Engineer: The target is an N-acetyltransferase domain-containing protein from Pseudomonas: MDELVIRKISALAPQIRELEAQSVADGFRFLTRLIAEWESGANRFDQQGECFLGVFRNGRLIAVGGLSSDPFSEPGVGRLRRVYVARASRGRNVGKALVQQLLELASEHFRVVRLSTDTPEGAAFYLRCGFRPIQDEHATHMKSLVEIT

The starting nanobody, numbered sequentially along its chain, is: QVQLVETGGGLVQTGGSLRLSCKASGRTENIRAFGWFRQAPGKERDFVAKIGYFLGSTTYADSVKGRFTISRDNASNMVYLLMNNLKPEDTAVYYCAAKSLLRILLSGRQSTRYWGQGTQVTVSS

Analyst: All structures and changes in binding here are computed, not measured.

Engineer: The first trial makes F54S in the binder's CDR2 and L102V in CDR3. The start has no reliable pose, so neither has known contacts. What happens to complex formation?

Analyst: It is predicted to be disfavoured. Both side chains shrink, and the placement remains uncertain. The start stays the current lead.

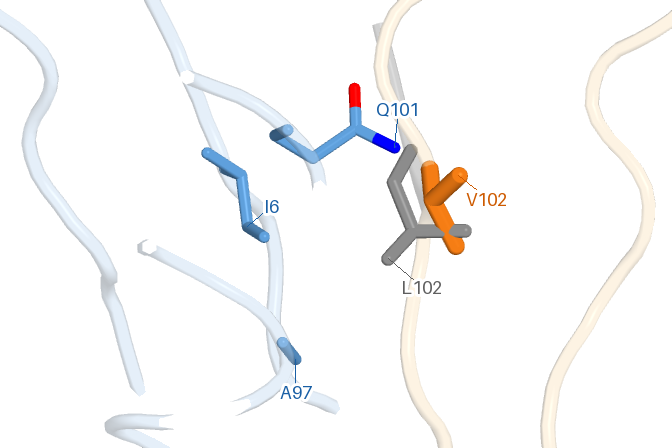
L102V near target I6, A97 and Q101, with the old side chain gray, the new one orange and target residues blue. Only one of the repeated predictions is pictured each time, with dashes for its possible hydrogen bonds; the description keeps to bonds found in a majority of the models.

Engineer: Should K50L and G56Y in CDR2, with L106F in CDR3, go into affinity maturation?

Analyst: No, they are predicted to undermine binding. The extra hydrophobic surface brings no trustworthy pose.

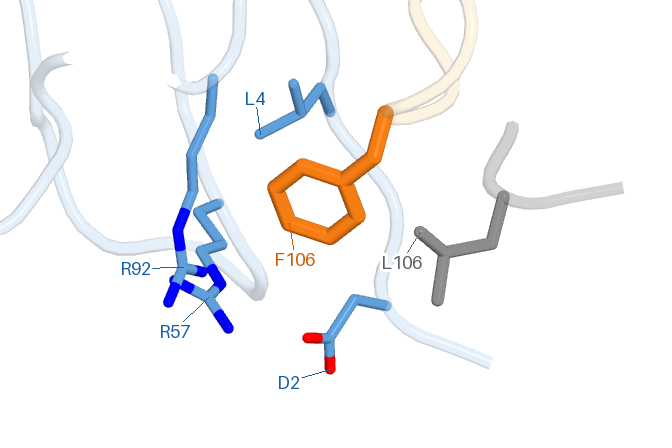
L106F near target D2, L4, R57 and R92, with the old binder overlaid on the new pose.

Engineer: Is F54L, with R103I and R113D in CDR3, a downgrade from the current lead?

Analyst: Yes, a predicted downgrade. CDR3 loses positive charge, but without a dependable pose the cause is unclear.

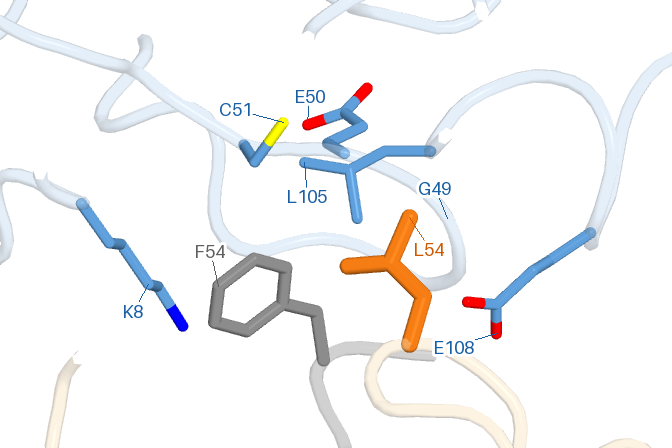
F54L near target K8, C51, L105 and E108.

Engineer: How do G56P, L106K and R113I affect complex formation?

Analyst: It is predicted to be disfavoured. Proline restricts the CDR2 backbone and a positive charge moves within CDR3, yet the binder still finds no definite position.

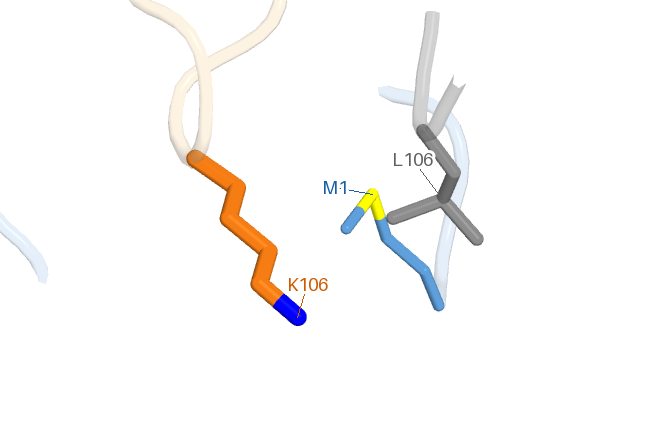
L106K near target M1, with the old binder overlaid on the new pose.

Engineer: Are R32A in CDR1 and L101Q in CDR3 worth taking forward?

Analyst: No, binding is expected to suffer. The pose is again unresolved, so contacts offer no explanation.

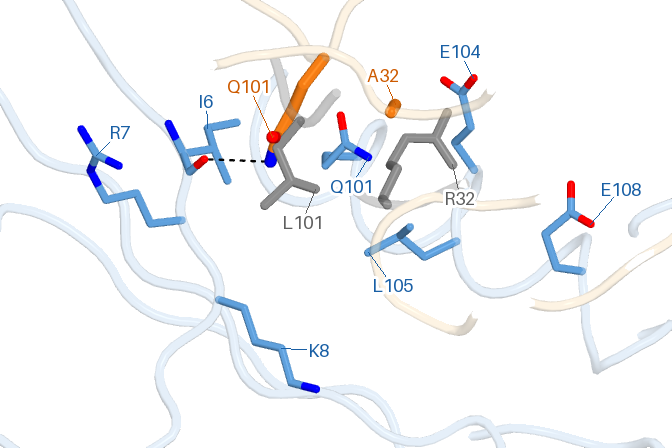
L101Q and R32A near target I6, Q101, E104 and L105.

Engineer: Would R32Y, with L105P and S111R in CDR3, be a downgrade?

Analyst: No, a large predicted upgrade, and this becomes the current lead. A credible pose appears, with binder Y32 lying against Q101 and L105 on a target helix and hydrogen bonding to Q101 and E104. Tyrosine plausibly suits this mixed surface by offering both a ring and a hydroxyl. Binder P105 and R111 make no lasting contact, though proline may shape the loop. No single substitution can claim the gain.

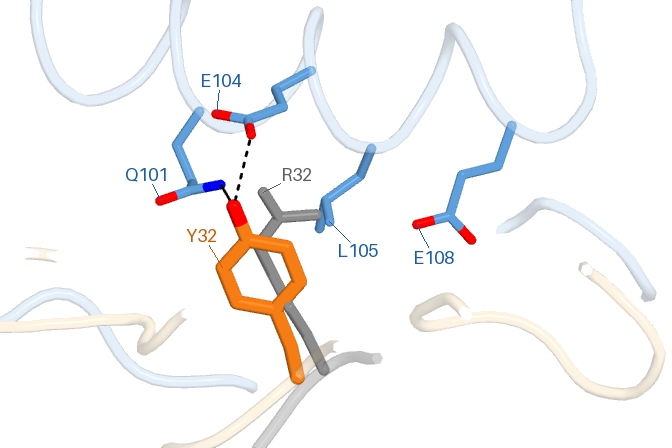
R32Y near target Q101, E104, L105 and E108.

Engineer: Next are E29S in CDR1 and R109L in CDR3, where neither old residue consistently touches the target. What happens to complex formation?

Analyst: It is predicted to be disfavoured, so the current lead stands. Binder S29 gains a backbone hydrogen bond to target R7, and L109 meets target L4, I6 and A97. However, the pose moves, and binder Y32 and Y53 lose target L105. The new contacts may not repay those losses.

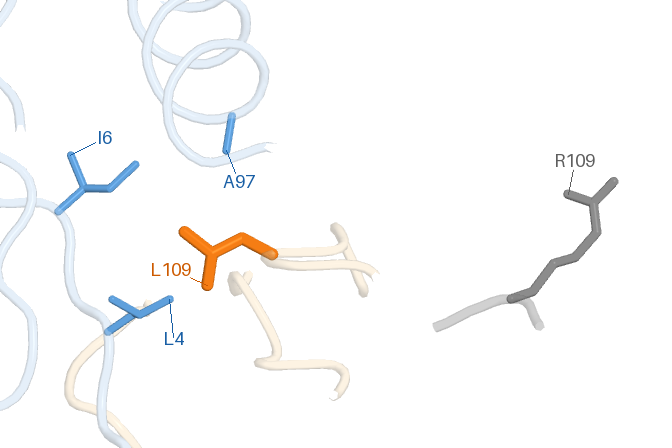
R109L near target L4, I6 and A97, with the old binder overlaid on the new pose.

Engineer: Binder G52 in CDR2 grazes target E108, and R103 grazes target E3, L4 and V5. Should G52N and R103I go into maturation?

Analyst: Yes, they are predicted to boost binding, and both join the current lead. N52 rests against target E108 and hydrogen bonds to it, while I103 has no stable partner. The pose shifts: binder K50 forms a salt bridge with E108 and F54 engages target K8, although Y32 loses its bond to target E104. Pairing an amide and a positive charge with E108 may help, but neither substitution is isolated.

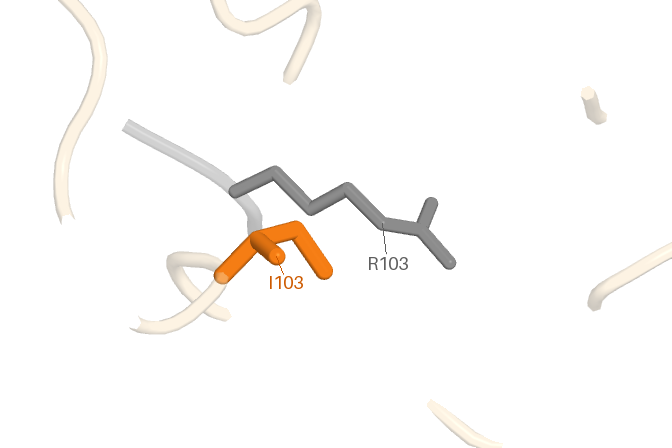
R103I, with the old binder overlaid on the new pose and no target residue close enough to draw.

Engineer: Binder Y32 touches target L105. Binder L55 in CDR2 contacts target G49, C51, L105, E108 and H109, with a backbone bond to G49. Binder I104 in CDR3 covers target L4, I6, V55 and A97. Is Y32E with L55Q and I104K a downgrade?

Analyst: Yes, a large predicted downgrade. E32 only brushes target Q101, Q55 keeps just target L105, and K104 scarcely reaches target D2. The binder shifts and loses its K50 and N52 links to target E108, though I103 picks up target I6 and A97. Polar and charged groups probably fit these largely hydrophobic patches poorly.

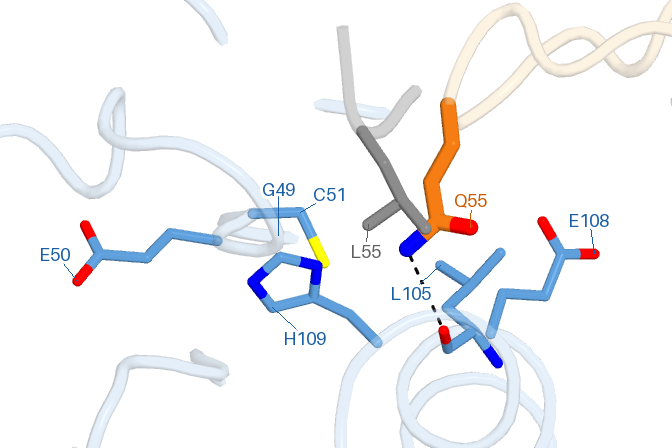
L55Q near target G49, C51, L105, E108 and H109.

Engineer: Binder K50 pairs with target E108, L101 touches target I6 and Q101, and I104 covers the patch around target L4. How does the complex fare with K50A, L101F and I104P?

Analyst: Its formation is predicted to be strongly disfavoured, and no reliable pose remains. Alanine cannot make the salt bridge, phenylalanine adds bulk and proline constrains the loop. Any of these could contribute.

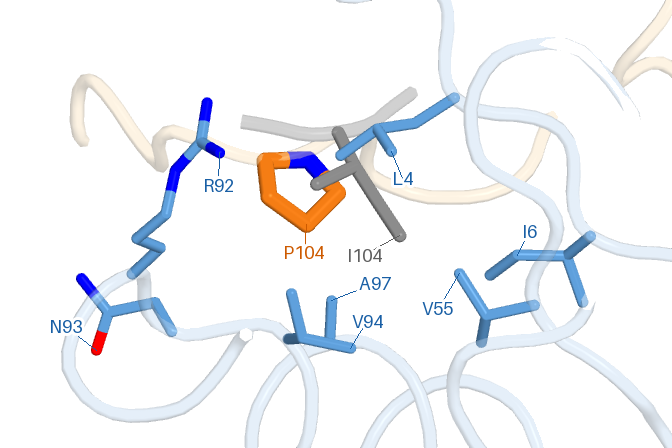
I104P near target L4, I6, V55 and A97.

Engineer: Binder R113 forms a salt bridge with target E104 and bonds to the backbone of target T149. Should R113G go forward with I104F, at that same hydrophobic patch?

Analyst: No, they are predicted to undermine binding severely, and the placement becomes uncertain. Glycine removes the charge pair, and phenylalanine, though hydrophobic, may fit less well than isoleucine.

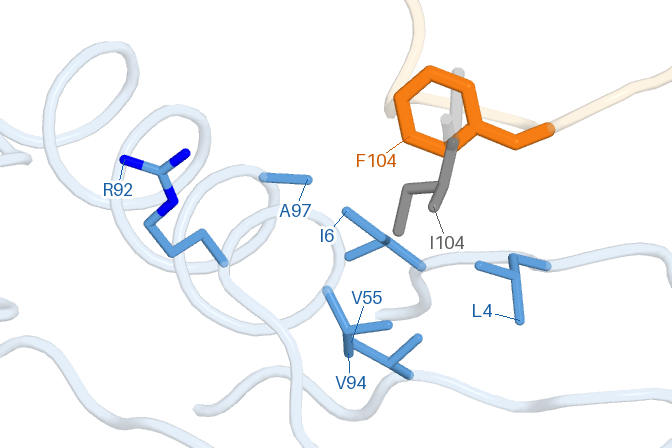
I104F near target L4, I6, V55 and A97.

Engineer: Binder Y32 touches target L105, and N52 bonds to target E108. F54 contacts target K8, L53 and L105, with a backbone bond to K8. Is Y32A with N52Y and F54M a downgrade?

Analyst: Yes, a large one in the predictions, with no convincing pose. Two contacting rings disappear and a bulky one replaces the small amide, so the cause cannot be singled out.

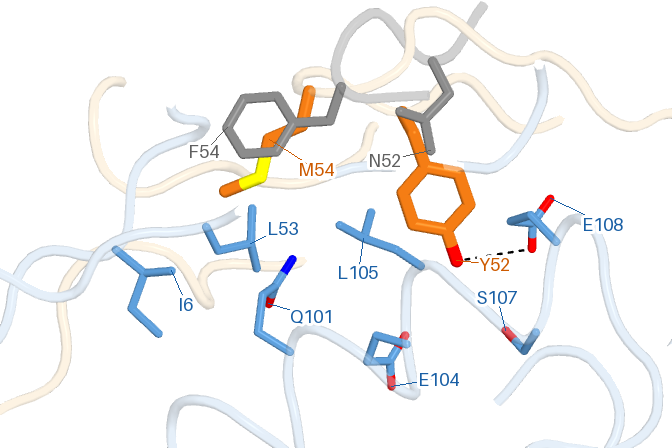
F54M and N52Y near target L53, Q101, L105 and E108.

Engineer: Now N52Y comes with L55M and S57A. Binder L55 normally sits by target C51 and L105, and S57 hydrogen bonds to target H109. What happens to complex formation?

Analyst: It is predicted to be strongly disfavoured, again without a defined pose. Alanine lacks serine's hydroxyl. Both variants carrying N52Y fare badly, which suggests crowding near target E108, although each has other substitutions.

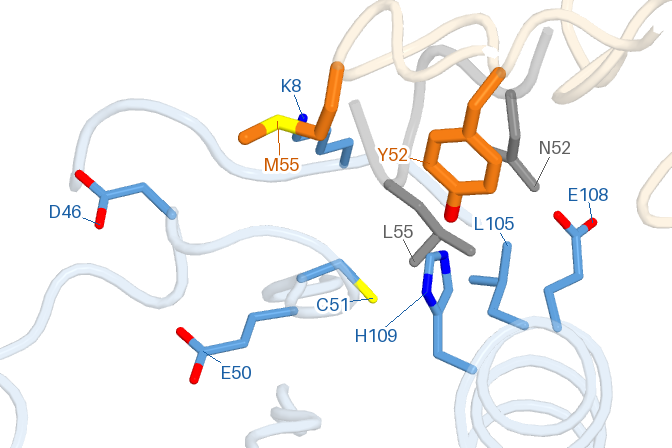
L55M and N52Y near target C51, L105, E108 and H109, with the variant overlaid on the earlier pose.

Engineer: Binder F54 and L55 both lie against target L105 and its surroundings. Do F54S and L55S belong in maturation?

Analyst: No, binding is expected to weaken greatly, and the pose is no longer dependable. Serines could still make the backbone hydrogen bonds, so the lost hydrophobic bulk is the likelier cause.

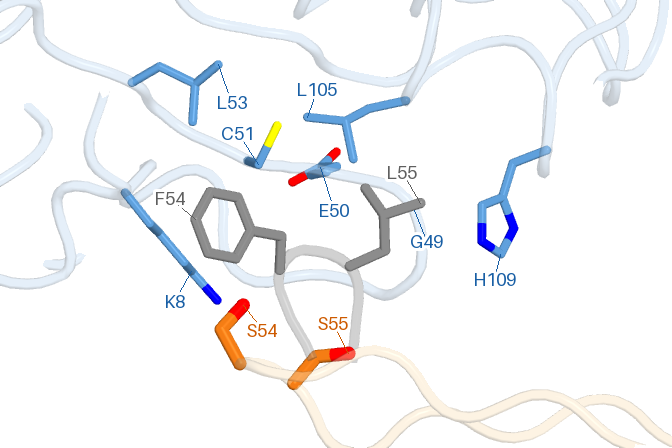
L55S and F54S near target K8, C51, L53 and L105, with the variant overlaid on the earlier pose.

Engineer: Binder R27 in CDR1 has no persistent contact, and G56 just brushes target Q48. Is R27N with G56N a downgrade?

Analyst: No, a predicted upgrade, and both enter the current lead. N56 hydrogen bonds to target K8 and the backbone of target D46, while N27 stays free. Binder K99 loses target I148 and T149. The new amide, able to donate and accept hydrogen bonds, is a plausible source of the gain, though it is not tested alone.

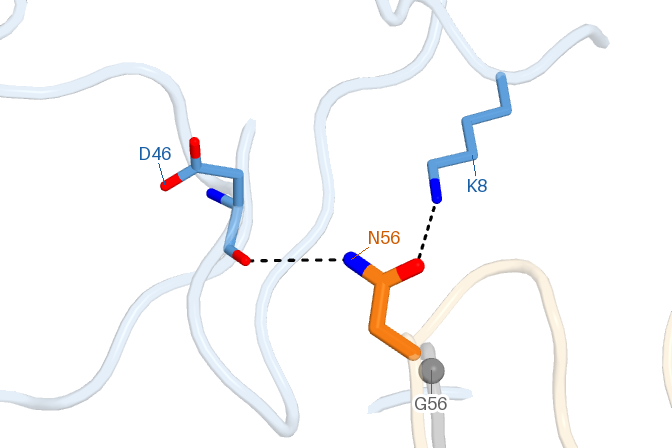
G56N near target K8 and D46.

Engineer: Binder I104 still covers target L4, I6, V55 and A97, and L106 touches target K96 and A97. How do I104V and L106Y affect complex formation?

Analyst: It is predicted to be disfavoured, so neither is kept. V104 stays on the patch, exchanging target V55 for V94, but Y106 finds no lasting contact. Salt bridges from binder K99 to target E108 and binder R113 to target E104 also disappear. The altered side chains may seat CDR3 less well.

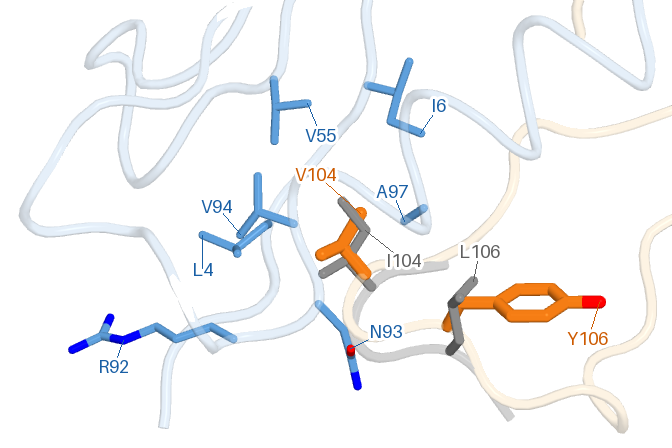
I104V and L106Y near target L4, I6, V55, V94 and A97.

Engineer: Binder N27 is free, F54 contacts target R7, K8, L53 and L105, and L101 touches target I6 and Q101. Should N27R, F54L and L101V go into maturation?

Analyst: Yes, they are predicted to boost binding and become part of the current lead. The restored R27 forms a salt bridge with target E3. L54 contacts target K8, L53, Q101 and L105, and V101 keeps its predecessor's partners.

The pose shifts, so binder N30 bonds to target R7, Y32 trades target L105 for a bond to E104, and L55 loses its backbone bond to target G49. Binder I103 now covers the patch that I104 held. Smaller hydrophobic side chains may permit this reseating, but the credit is shared. F54L also appeared in the third trial's weaker variant, so context probably matters.

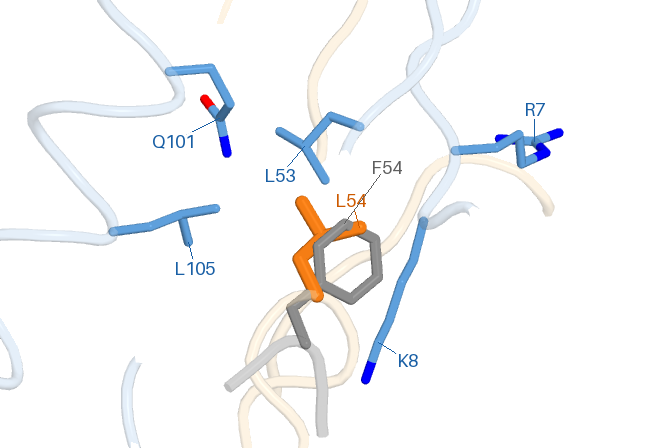
F54L near target R7, K8, L53, Q101 and L105.

Engineer: Binder E29 grazes target R7. L106 rests on target R92 and makes backbone bonds to R92 and N93. R109 lies along target A97, Q100 and Q101, bonding to Q101 and pairing with E104. Is E29L with L106G and R109T a downgrade?

Analyst: Yes, a large predicted downgrade. L29 only skims target V5, and G106 keeps just the backbone bond to R92. T109 hardly reaches A97 and Q100, and binder V101 loses its contacts too. Threonine probably lacks the length and charge this stretch of helix suits, though the other substitutions may contribute.

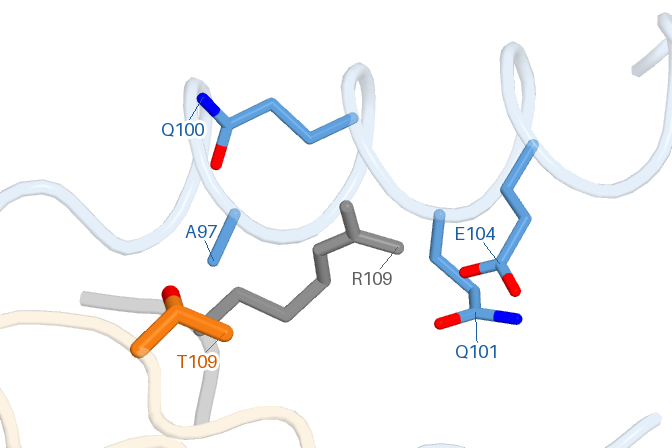
R109T near target A97, Q100, Q101 and E104.

Engineer: Which design is best overall?

Analyst: The one from the seventeenth trial, with a confidently modelled interface and predicted binding far better than the start. It carries R32Y, G52N, F54L, G56N, L101V, R103I, L105P and S111R: QVQLVETGGGLVQTGGSLRLSCKASGRTENIYAFGWFRQAPGKERDFVAKINYLLNSTTYADSVKGRFTISRDNASNMVYLLMNNLKPEDTAVYYCAAKSVLIIPLSGRQRTRYWGQGTQVTVSS

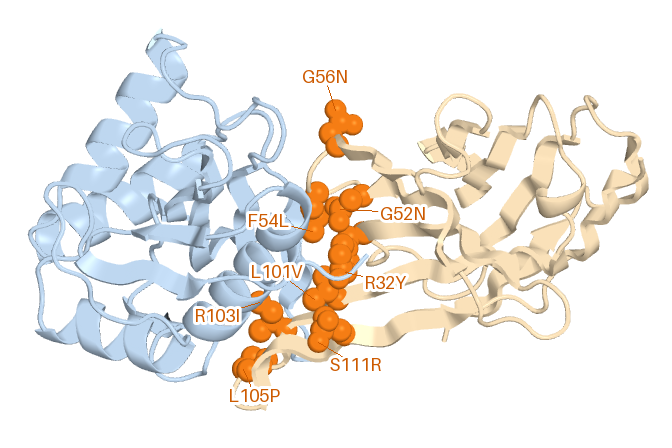
The final complex, with the target pale blue, the binder pale orange and side chains that differ from the start as orange spheres.

Engineer: What does this target want from a binder?

Analyst: The predictions favour aliphatic side chains on two patches. Binder I103 covers target L4, I6, V55 and A97, with V101 alongside, while binder L54 and L55 surround target L105. Nearby, binder P105 and L106 rest against target R92.

They also favour positive charges and hydrogen-bond donors facing the target's glutamates. Binder K99, R109 and R111 pair with target E104, which Y32 also bonds to. Small polar residues, binder N52 and S57, serve target E108, and binder R27 pairs with target E3.

The changes to avoid are polar replacements at binder 54 and 55, a bulky ring at 52, lysine, proline or phenylalanine at 104, and trimming 106 and 109. These lessons come from combined substitutions in a pose that moves, so each is an inference from the predictions.